Shaping a minibinder for a Novosphingobium DUF2141 protein

How does a helical binder hold a surface that mixes greasy side chains with charges and exposed backbone? That is the problem posed by this site on a DUF2141 domain-containing protein from Novosphingobium, where strands bearing aromatic residues are flanked by loops. Burying nonpolar surface generally pays, but a polar group taken out of water needs a new partner.

Target sequence: MTLPRRIRAAAAAVLALAGSGLFASSAQAAPNCAGPASDTWINIVVDGVRNGNGLIAVTLYEDDSRKFLVKHGSLYVGRVDAAAPETRMCLFVPRPGVYAIAVYHDEDASGKINRSGVLGIPTEGFGFSNNPPTIASLPAFRSVRISIPRSNLSTRIHLKYP

Starting 70-residue binder: FDGLRRQIEDEMAEVDDDGAQEILEELREAYREAKREGASPAYIRFLRRMVREVAKALEIRKAFNQMQQQ

Predicted starting complex, target first:
Amino acid sequence: MTLPRRIRAAAAAVLALAGSGLFASSAQAAPNCAGPASDTWINIVVDGVRNGNGLIAVTLYEDDSRKFLVKHGSLYVGRVDAAAPETRMCLFVPRPGVYAIAVYHDEDASGKINRSGVLGIPTEGFGFSNNPPTIASLPAFRSVRISIPRSNLSTRIHLKYP
Amino acid sequence: FDGLRRQIEDEMAEVDDDGAQEILEELREAYREAKREGASPAYIRFLRRMVREVAKALEIRKAFNQMQQQ
């Protein structure tokens, strides 16, 4: 009545090999982004860079105003060699969502602000996601919130030198 | 007062944040003393402005330090 079981046995043997090789080869290595590796990253173009000295520090913040620009408030800092007039890099984010990004041009690669400005305020360049006005003050957190709903998006951050 | 302002600005640029906090506290005490002693209105206004400006500068310097850390 029924045809031979050999057909079922042959089909089962072939399926065991197909599933493992494809998933081992993921596109995980394509971006060399800063931060803990994840499936989501954002590309950043920092423009208005006045010289190629030192480092561009790019700091990632979660969506929590209480952690913005405070000690231990960032997720991580990514650093790349400064390139003028633009510096390009990318950041891994833990998941799609809302974040804030701060940028600083550390021209002497000291890991510290300089104190060369009026009242020791740094004269090195800085910027924030969404490029809010920063006239004589730091931006409000709501103005720097950027949505990253999927991977490989891009944003441009303008450096200002005071 | 322009000379005194420049002196405060120069001192702020030479010190770290702990030194800047000390300058701020010195300015606050000078402001309180000027009010107690009935100093000229112009001098009291100058001190109030310097307290405000130095406190703001220190807040900004601390925030910029955090932009590079962690």

All structures and outcomes here are computed predictions, untested by experiment.

At the start, the binder's helix 3 lies against the target's strands and loops, while helix 1 meets the loop carrying target V118 and L119. Every mutation is in the binder, and each variant is built on the running best and compared with it.

1. Q: Is E9M with E14R a neutral change as far as predicted binding goes? A: No, it is detrimental. Binder E9, in helix 1, rests against target V118 and L119, while E14 only grazes target R115. The variant cannot be placed reliably on the target, so there are no new contacts to read, and the two mutations cannot be judged separately. The start remains the running best.

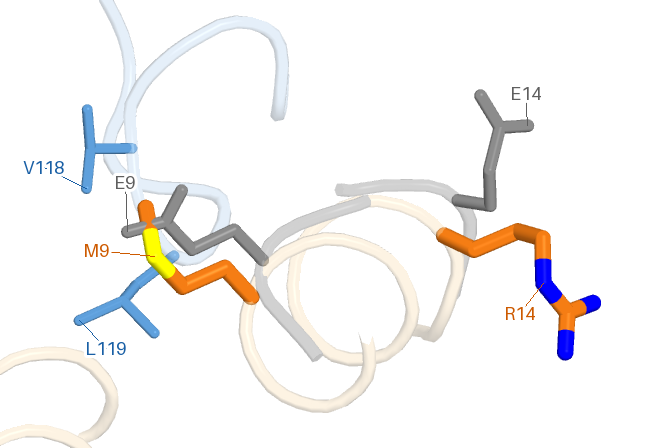
E9M and E14R are shown with target V118 and L119, with old side chains gray, new ones orange and target residues blue. Throughout, dashed lines are the polar contacts of just the one model drawn; some don't hold up in repeat predictions, and the text doesn't count them.

2. Q: Say we engineer A57L into the binder. Gain, loss, or no real change in predicted binding? A: A large loss. Binder A57, in helix 3, sets its methyl group against target L119 and I121. With leucine, no dependable binding arrangement emerges. Nonpolar neighbors do not guarantee spare room, and leucine is probably too big. Alanine stays.

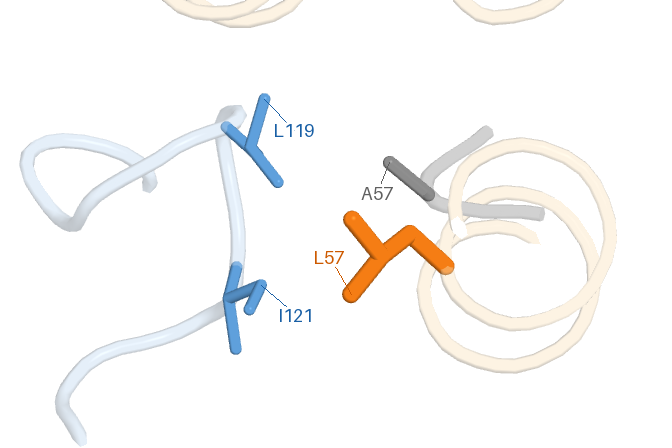
A57L is shown with target L119 and I121.

3. Q: Can you tell me whether the M12Y variant loses or gains predicted affinity relative to the running best? A: It loses a great deal. Binder M12, in helix 1, leans on target L119, whereas the tyrosine variant finds no convincing fit. A flexible methionine may mold itself to this loop as a rigid, hydroxyl-tipped ring cannot. M12 is retained.

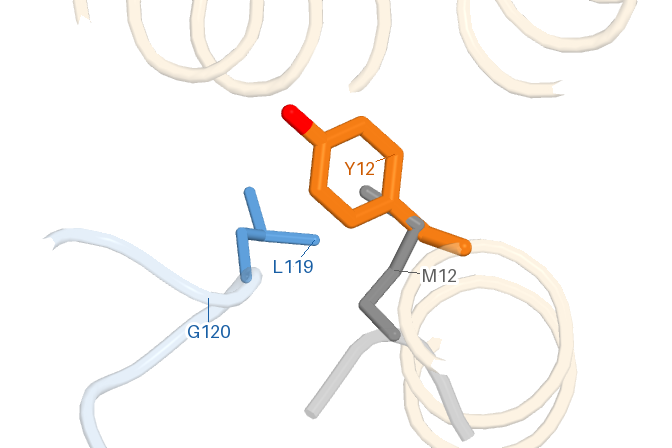
M12Y is shown with target L119 and G120.

4. Q: Is the pair E14L and R61E neutral for modelled binding? A: No, it is strongly detrimental. Binder E14 hardly meets the target, but R61, in helix 3, lies against target I113, R115 and G120 and hydrogen bonds to the backbone of target L119. Glutamate might seem a better neighbor for the positive R115, yet it is shorter and cannot donate that bond. This is only a possible cause, since two residues change and the variant's placement is uncertain. Neither mutation is kept.

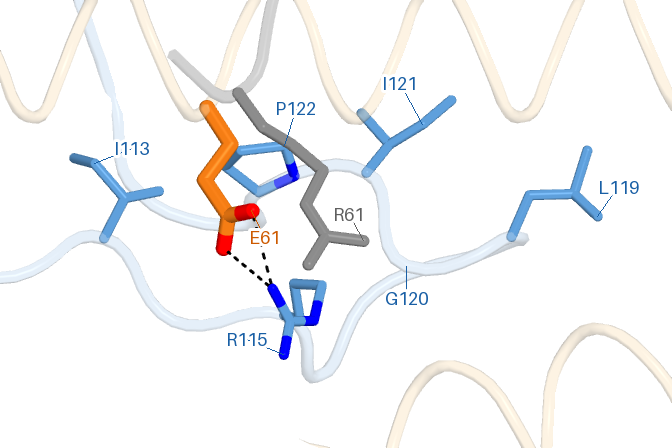
R61E is shown with target I113, R115 and L119 through P122.

5. Q: Suppose we introduce A13G. Should we expect a gain, a loss, or no real change in binding? A: No real change is predicted. Binder A13, in helix 1, brushes target R115, G117, L119 and G120, and glycine still brushes R115 and G120. The methyl group appears to contribute little. The running best is unchanged.

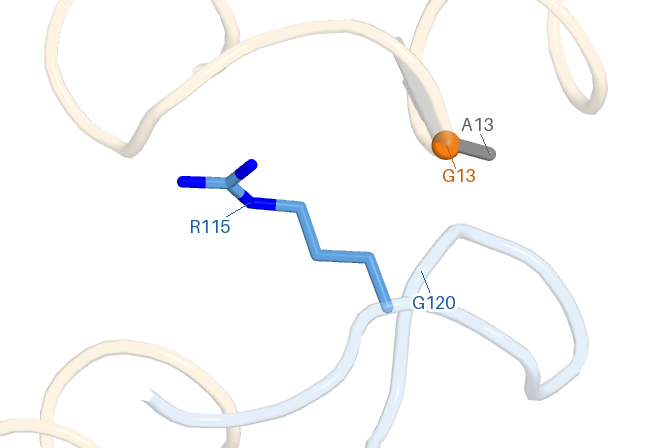
A13G is shown with target R115 and G120, with the old binder laid onto the new pose.

6. Q: Does the Q68L variant lose or gain computed affinity? A: It gains. Binder Q68, late in helix 3, contacts target Y104 and D106. Leucine keeps the backbone hydrogen bond to target R79 and settles against target Y104, G111, K112 and I113. Nearby, binder N65 acquires a hydrogen bond to the backbone of target I113. A nonpolar side chain plausibly suits the aromatic ring and isoleucine better than an amide does. Q68L is carried forward.

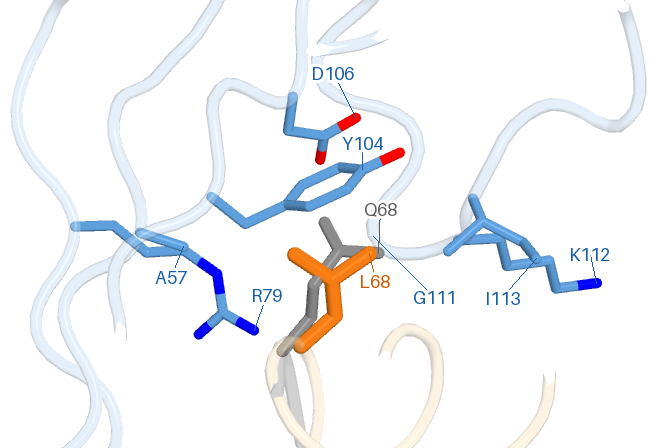
Q68L is shown with target residues including R79, Y104, D106 and I113.

7. Q: Is Q70S a neutral change as far as predicted binding goes? A: Yes, neutral. Binder Q70, the terminal residue, touches target L75 and Y76 and hydrogen bonds to the L75 backbone. Serine keeps only the Y76 contact. A hydrogen bond at a chain end may be worth little when water can replace it. Q70S is not adopted.

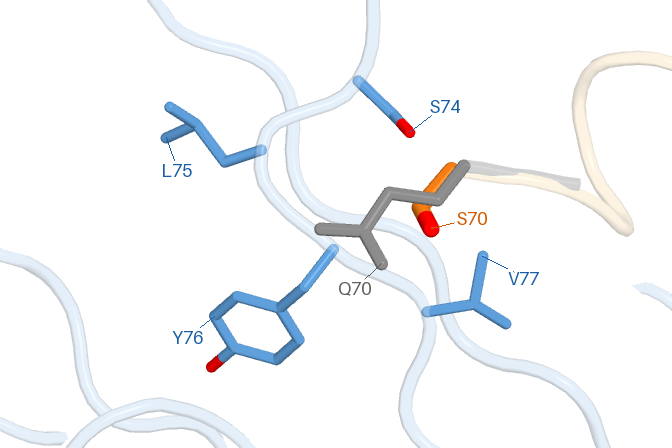
Q70S is shown with target S74, L75, Y76 and V77.

8. Q: Say we build in A57V. Gain, loss, or no real change in modelled binding? A: A large loss. Valine touches target L119 and I121 just as alanine does, but its neighbors suffer. Binder R61 loses its hydrogen bond to the target L119 backbone and its contact with target G120, and binder N65 loses its bond to target I113. The extra bulk seems to wedge helix and loop apart, consistent with the leucine result. Alanine stays.

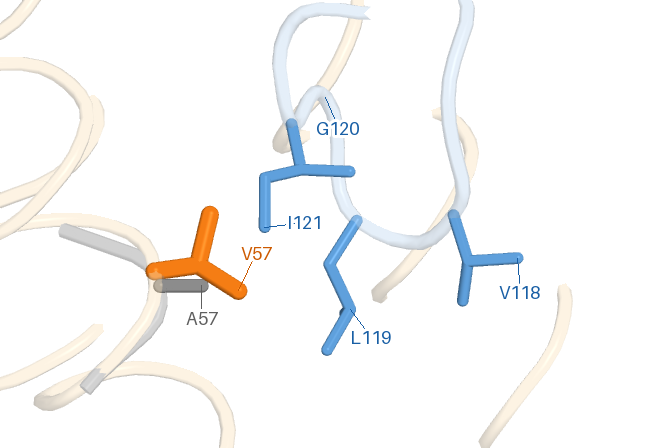
A57V is shown with target V118, L119, G120 and I121.

9. Q: Relative to the running best, is A13Q expected to lose or gain affinity? A: Neither. In the running best, the backbone of binder A13 hydrogen bonds to target R115. Glutamine preserves that bond and adds others to the backbone of target S116 and G117. Elsewhere, binder Q69 gains a backbone bond to target S74, while binder E9 slips off target V118. The new bonds may merely repay the cost of shedding water. The mutation is left behind.

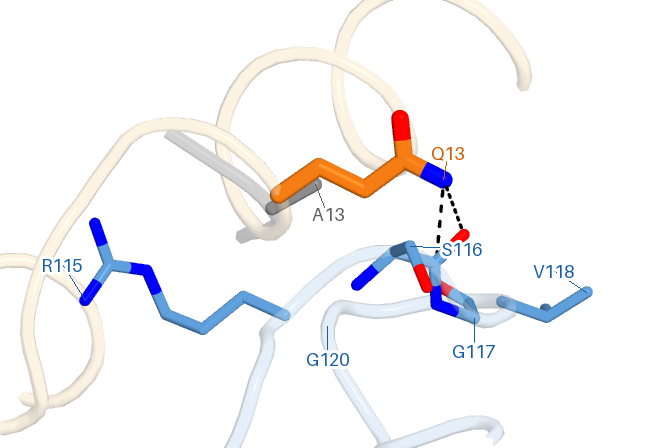
A13Q is shown with target R115 through V118 and G120.

10. Q: Are E14A and N65S together neutral for computed binding? A: Yes, they are. Binder residue 14 only skims target R115 either way. In helix 3, S65 gives up the asparagine's hydrogen bond to the target I113 backbone and scarcely reaches that residue, while binder I60 picks up target L138. The bond is apparently dispensable, or its loss is offset. Neither mutation is carried forward.

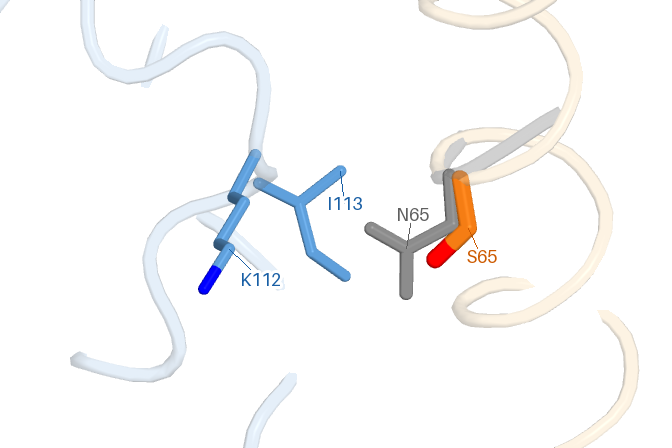
N65S is shown with target K112 and I113.

11. Q: Suppose we combine F64T and Q69T. Gain, loss, or no real change in predicted binding? A: A large loss. Binder F64, in helix 3, lies against target P122, F126 and L138, and threonine trades L138 for target I113. Binder residue 69 makes only glancing contacts before and after. Although binder M67 gains target F126, binder A13 and N65 lose their hydrogen bonds and R61 leaves target I113. A small polar residue may fill this greasy patch poorly, but the pair does not isolate F64T. Both are discarded.

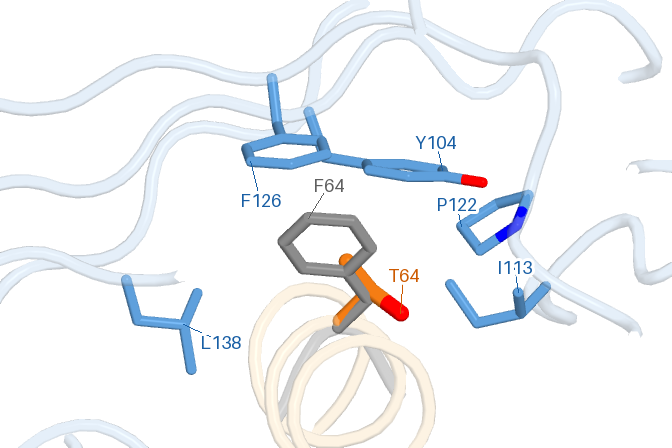
F64T is shown with target Y104, I113, P122, F126 and L138.

12. Q: Can you tell me whether the variant with F64L and Q70N loses or gains predicted affinity? A: It gains. Binder L64 holds on to target P122 and F126, though not L138. Binder N70 hydrogen bonds to target S74 in place of the glutamine's contacts with target L75 and Y76, and binder I60 parts from target I121. Leucine may fit the nonpolar patch more comfortably, or the shorter amide may be better positioned, so neither earns the credit alone. Both join Q68L in the running best.

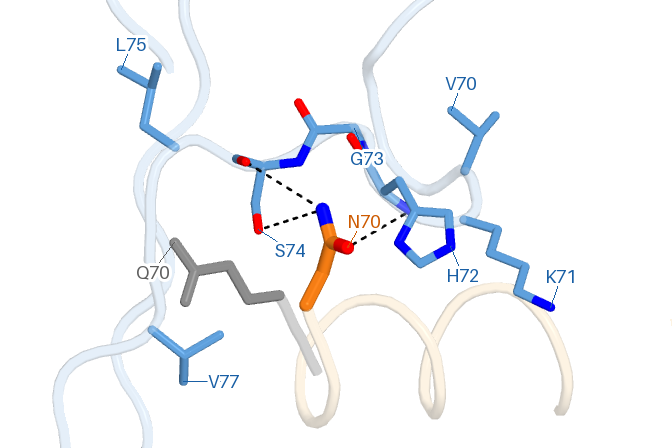
Q70N is shown with target V70 through L75 and V77.

13. Q: Is A63R with N65F neutral as far as modelled binding goes? A: No, it is very detrimental. At binder position 63, in helix 3, arginine keeps alanine's contact with target L69 and adds target L138. Binder F65 loses the bond to target I113 and barely reaches it. Binder A13 also loses its bond to target R115, and L68 leaves target G111, despite new contacts from binder R61 and Q69. Added bulk at either position could disturb the seating of the helix. The pair is dropped.

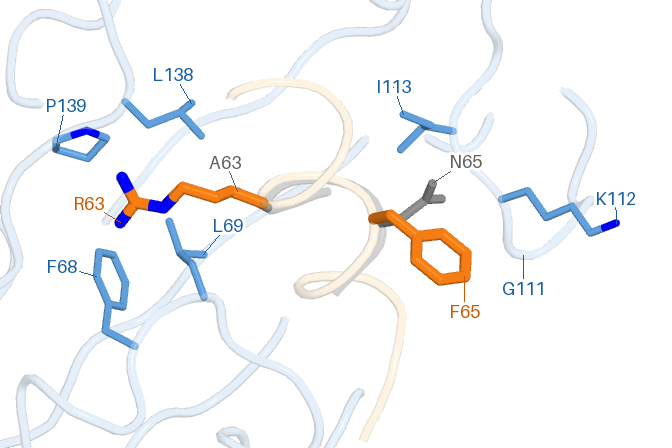
A63R and N65F are shown with target residues including L69, I113 and L138.

14. Q: Say we engineer in R61T and Q69E. Gain, loss, or no real change in computed binding? A: A large loss. Binder T61 still touches target I113 but lacks arginine's contact with target G120 and its bond to the target L119 backbone. Binder E69 forfeits glutamine's bond to the target G111 backbone. Helix 1 loses contacts with target V118 and R115, and a new salt bridge from binder D17 to R115 does not rescue the variant. Both mutations remove bonds to target backbone, so either may contribute. Neither is kept.

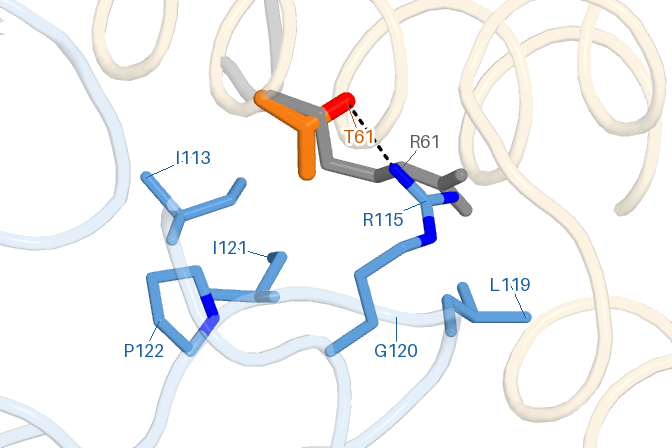
R61T is shown with target I113, R115 and L119 through P122.

15. Q: Does R61Y alone lose or gain predicted affinity against the running best? A: It loses heavily. Tyrosine lies against target I113 and R115, without arginine's bond to the target L119 backbone. The binder shifts: its E53 and I60 find new contacts, but its A13, A57 and N65 lose contacts along this loop. Arginine's reach and hydrogen bonding therefore seem to outweigh any repulsion from target R115. R61 stays.

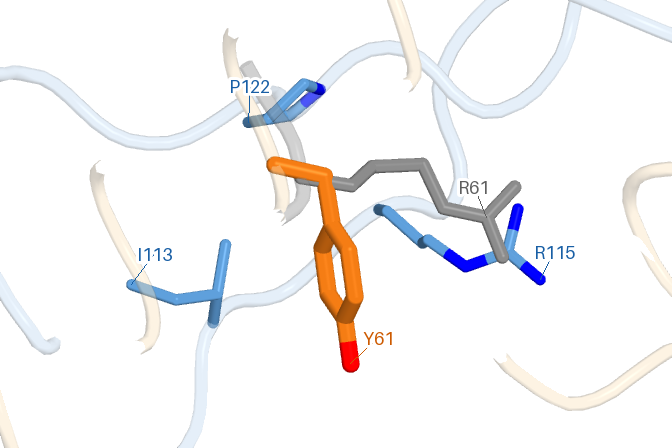
R61Y is shown with target I113, R115 and P122, with the old binder laid onto the new pose.

16. Q: Is E9L a neutral change for predicted binding? A: No, it is strongly detrimental. Leucine touches target V118 and L119 just as glutamate does, so the contacts do not explain the result. Methionine here also belongs to a losing variant, which suggests that glutamate's charge or polarity matters in some less direct way. E9 is retained.

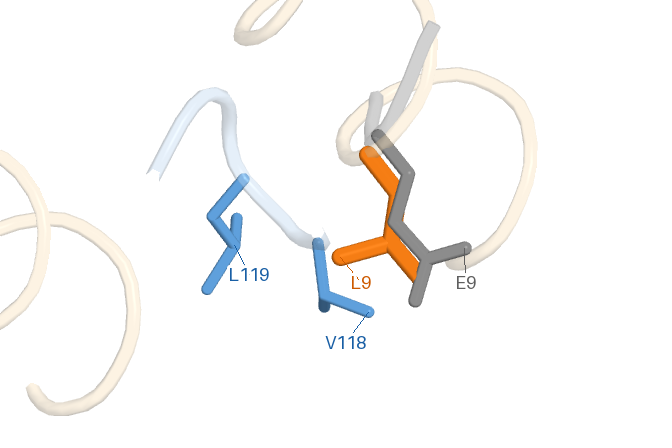
E9L is shown with target V118 and L119.

17. Q: Suppose we make M67R and Q69Y. Gain, loss, or no real change in modelled binding? A: A large loss. Binder M67, in helix 3, nestles among target L69, A102, V103 and F128, with a backbone bond to target T59, while binder Q69 bonds to the target G111 backbone. The variant yields no trustworthy complex. Putting a charge into that nonpolar pocket is a likely cause, though the tyrosine may share the blame. Both are set aside.

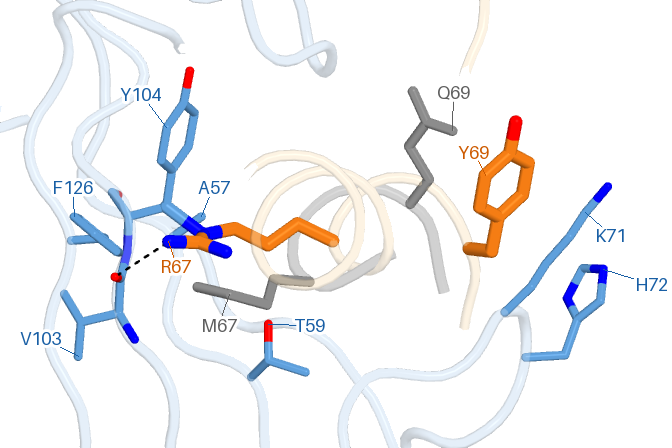
M67R and Q69Y are shown with target residues including T59, H72, V103 and Y104.

18. Q: Can you tell me whether the Q66Y variant loses or gains predicted affinity? A: It gains. Binder Q66, in helix 3, rests on target L69, V70 and K71 and hydrogen bonds to the K71 backbone. Tyrosine keeps those neighbors without the bond, and binder N70 gains a backbone bond to target H72. The broad ring probably covers the loop's nonpolar surface better than an amide. Q66Y is carried forward.

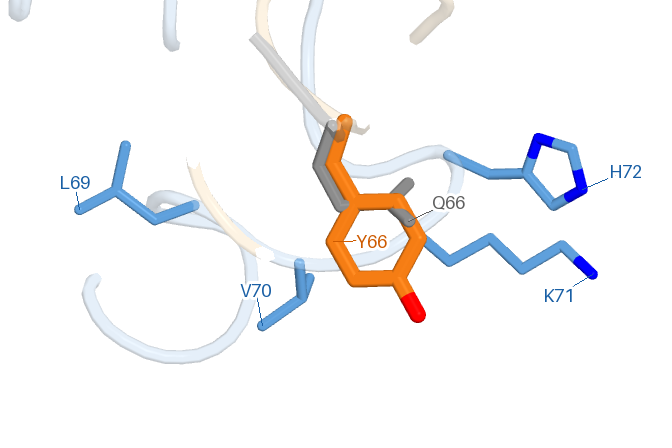
Q66Y is shown with target L69, V70, K71 and H72.

The best design overall carries F64L, Q66Y, Q68L and Q70N, and its predicted binding is far better than that of the start.

Final sequence: FDGLRRQIEDEMAEVDDDGAQEILEELREAYREAKREGASPAYIRFLRRMVREVAKALEIRKALNYMLQN

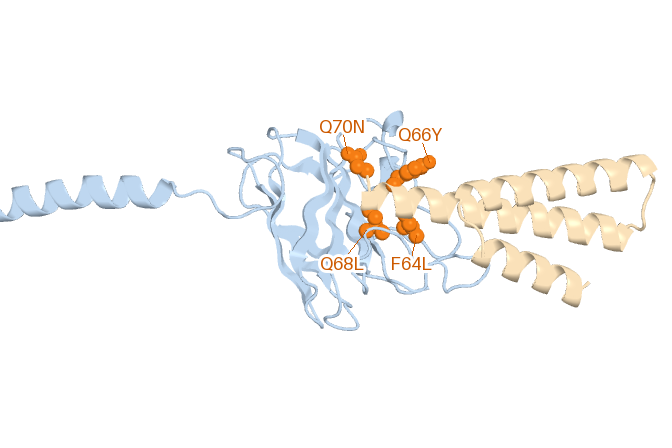
The whole final complex is shown with the target pale blue, the binder pale orange and the side chains that differ from the start as orange spheres.

So what does this target want from a binder? The predictions favor nonpolar side chains toward the end of helix 3: binder L64 against target P122 and F126, Y66 over the target loop from L69 to K71, M67 toward target A102 and F128, and L68 against target Y104 and I113. They also favor binder N70 bonding to target S74, although its benefit cannot be separated from that of L64.

Around target L119, the predictions favor a close fit: a small alanine at binder position 57, an arginine at 61 that reaches the target backbone, a flexible methionine at 12 and a glutamate at 9. Binder position 13 is tolerant, and extra hydrogen bonds there bring no predicted gain.

The predictions argue against enlarging binder residue 57, replacing R61, or placing tyrosine at 12 or leucine at 9. With less certainty, because these mutations come in pairs, they also discourage a small polar residue at 64, a charge at 67, and bulky side chains at 63 and 65 together.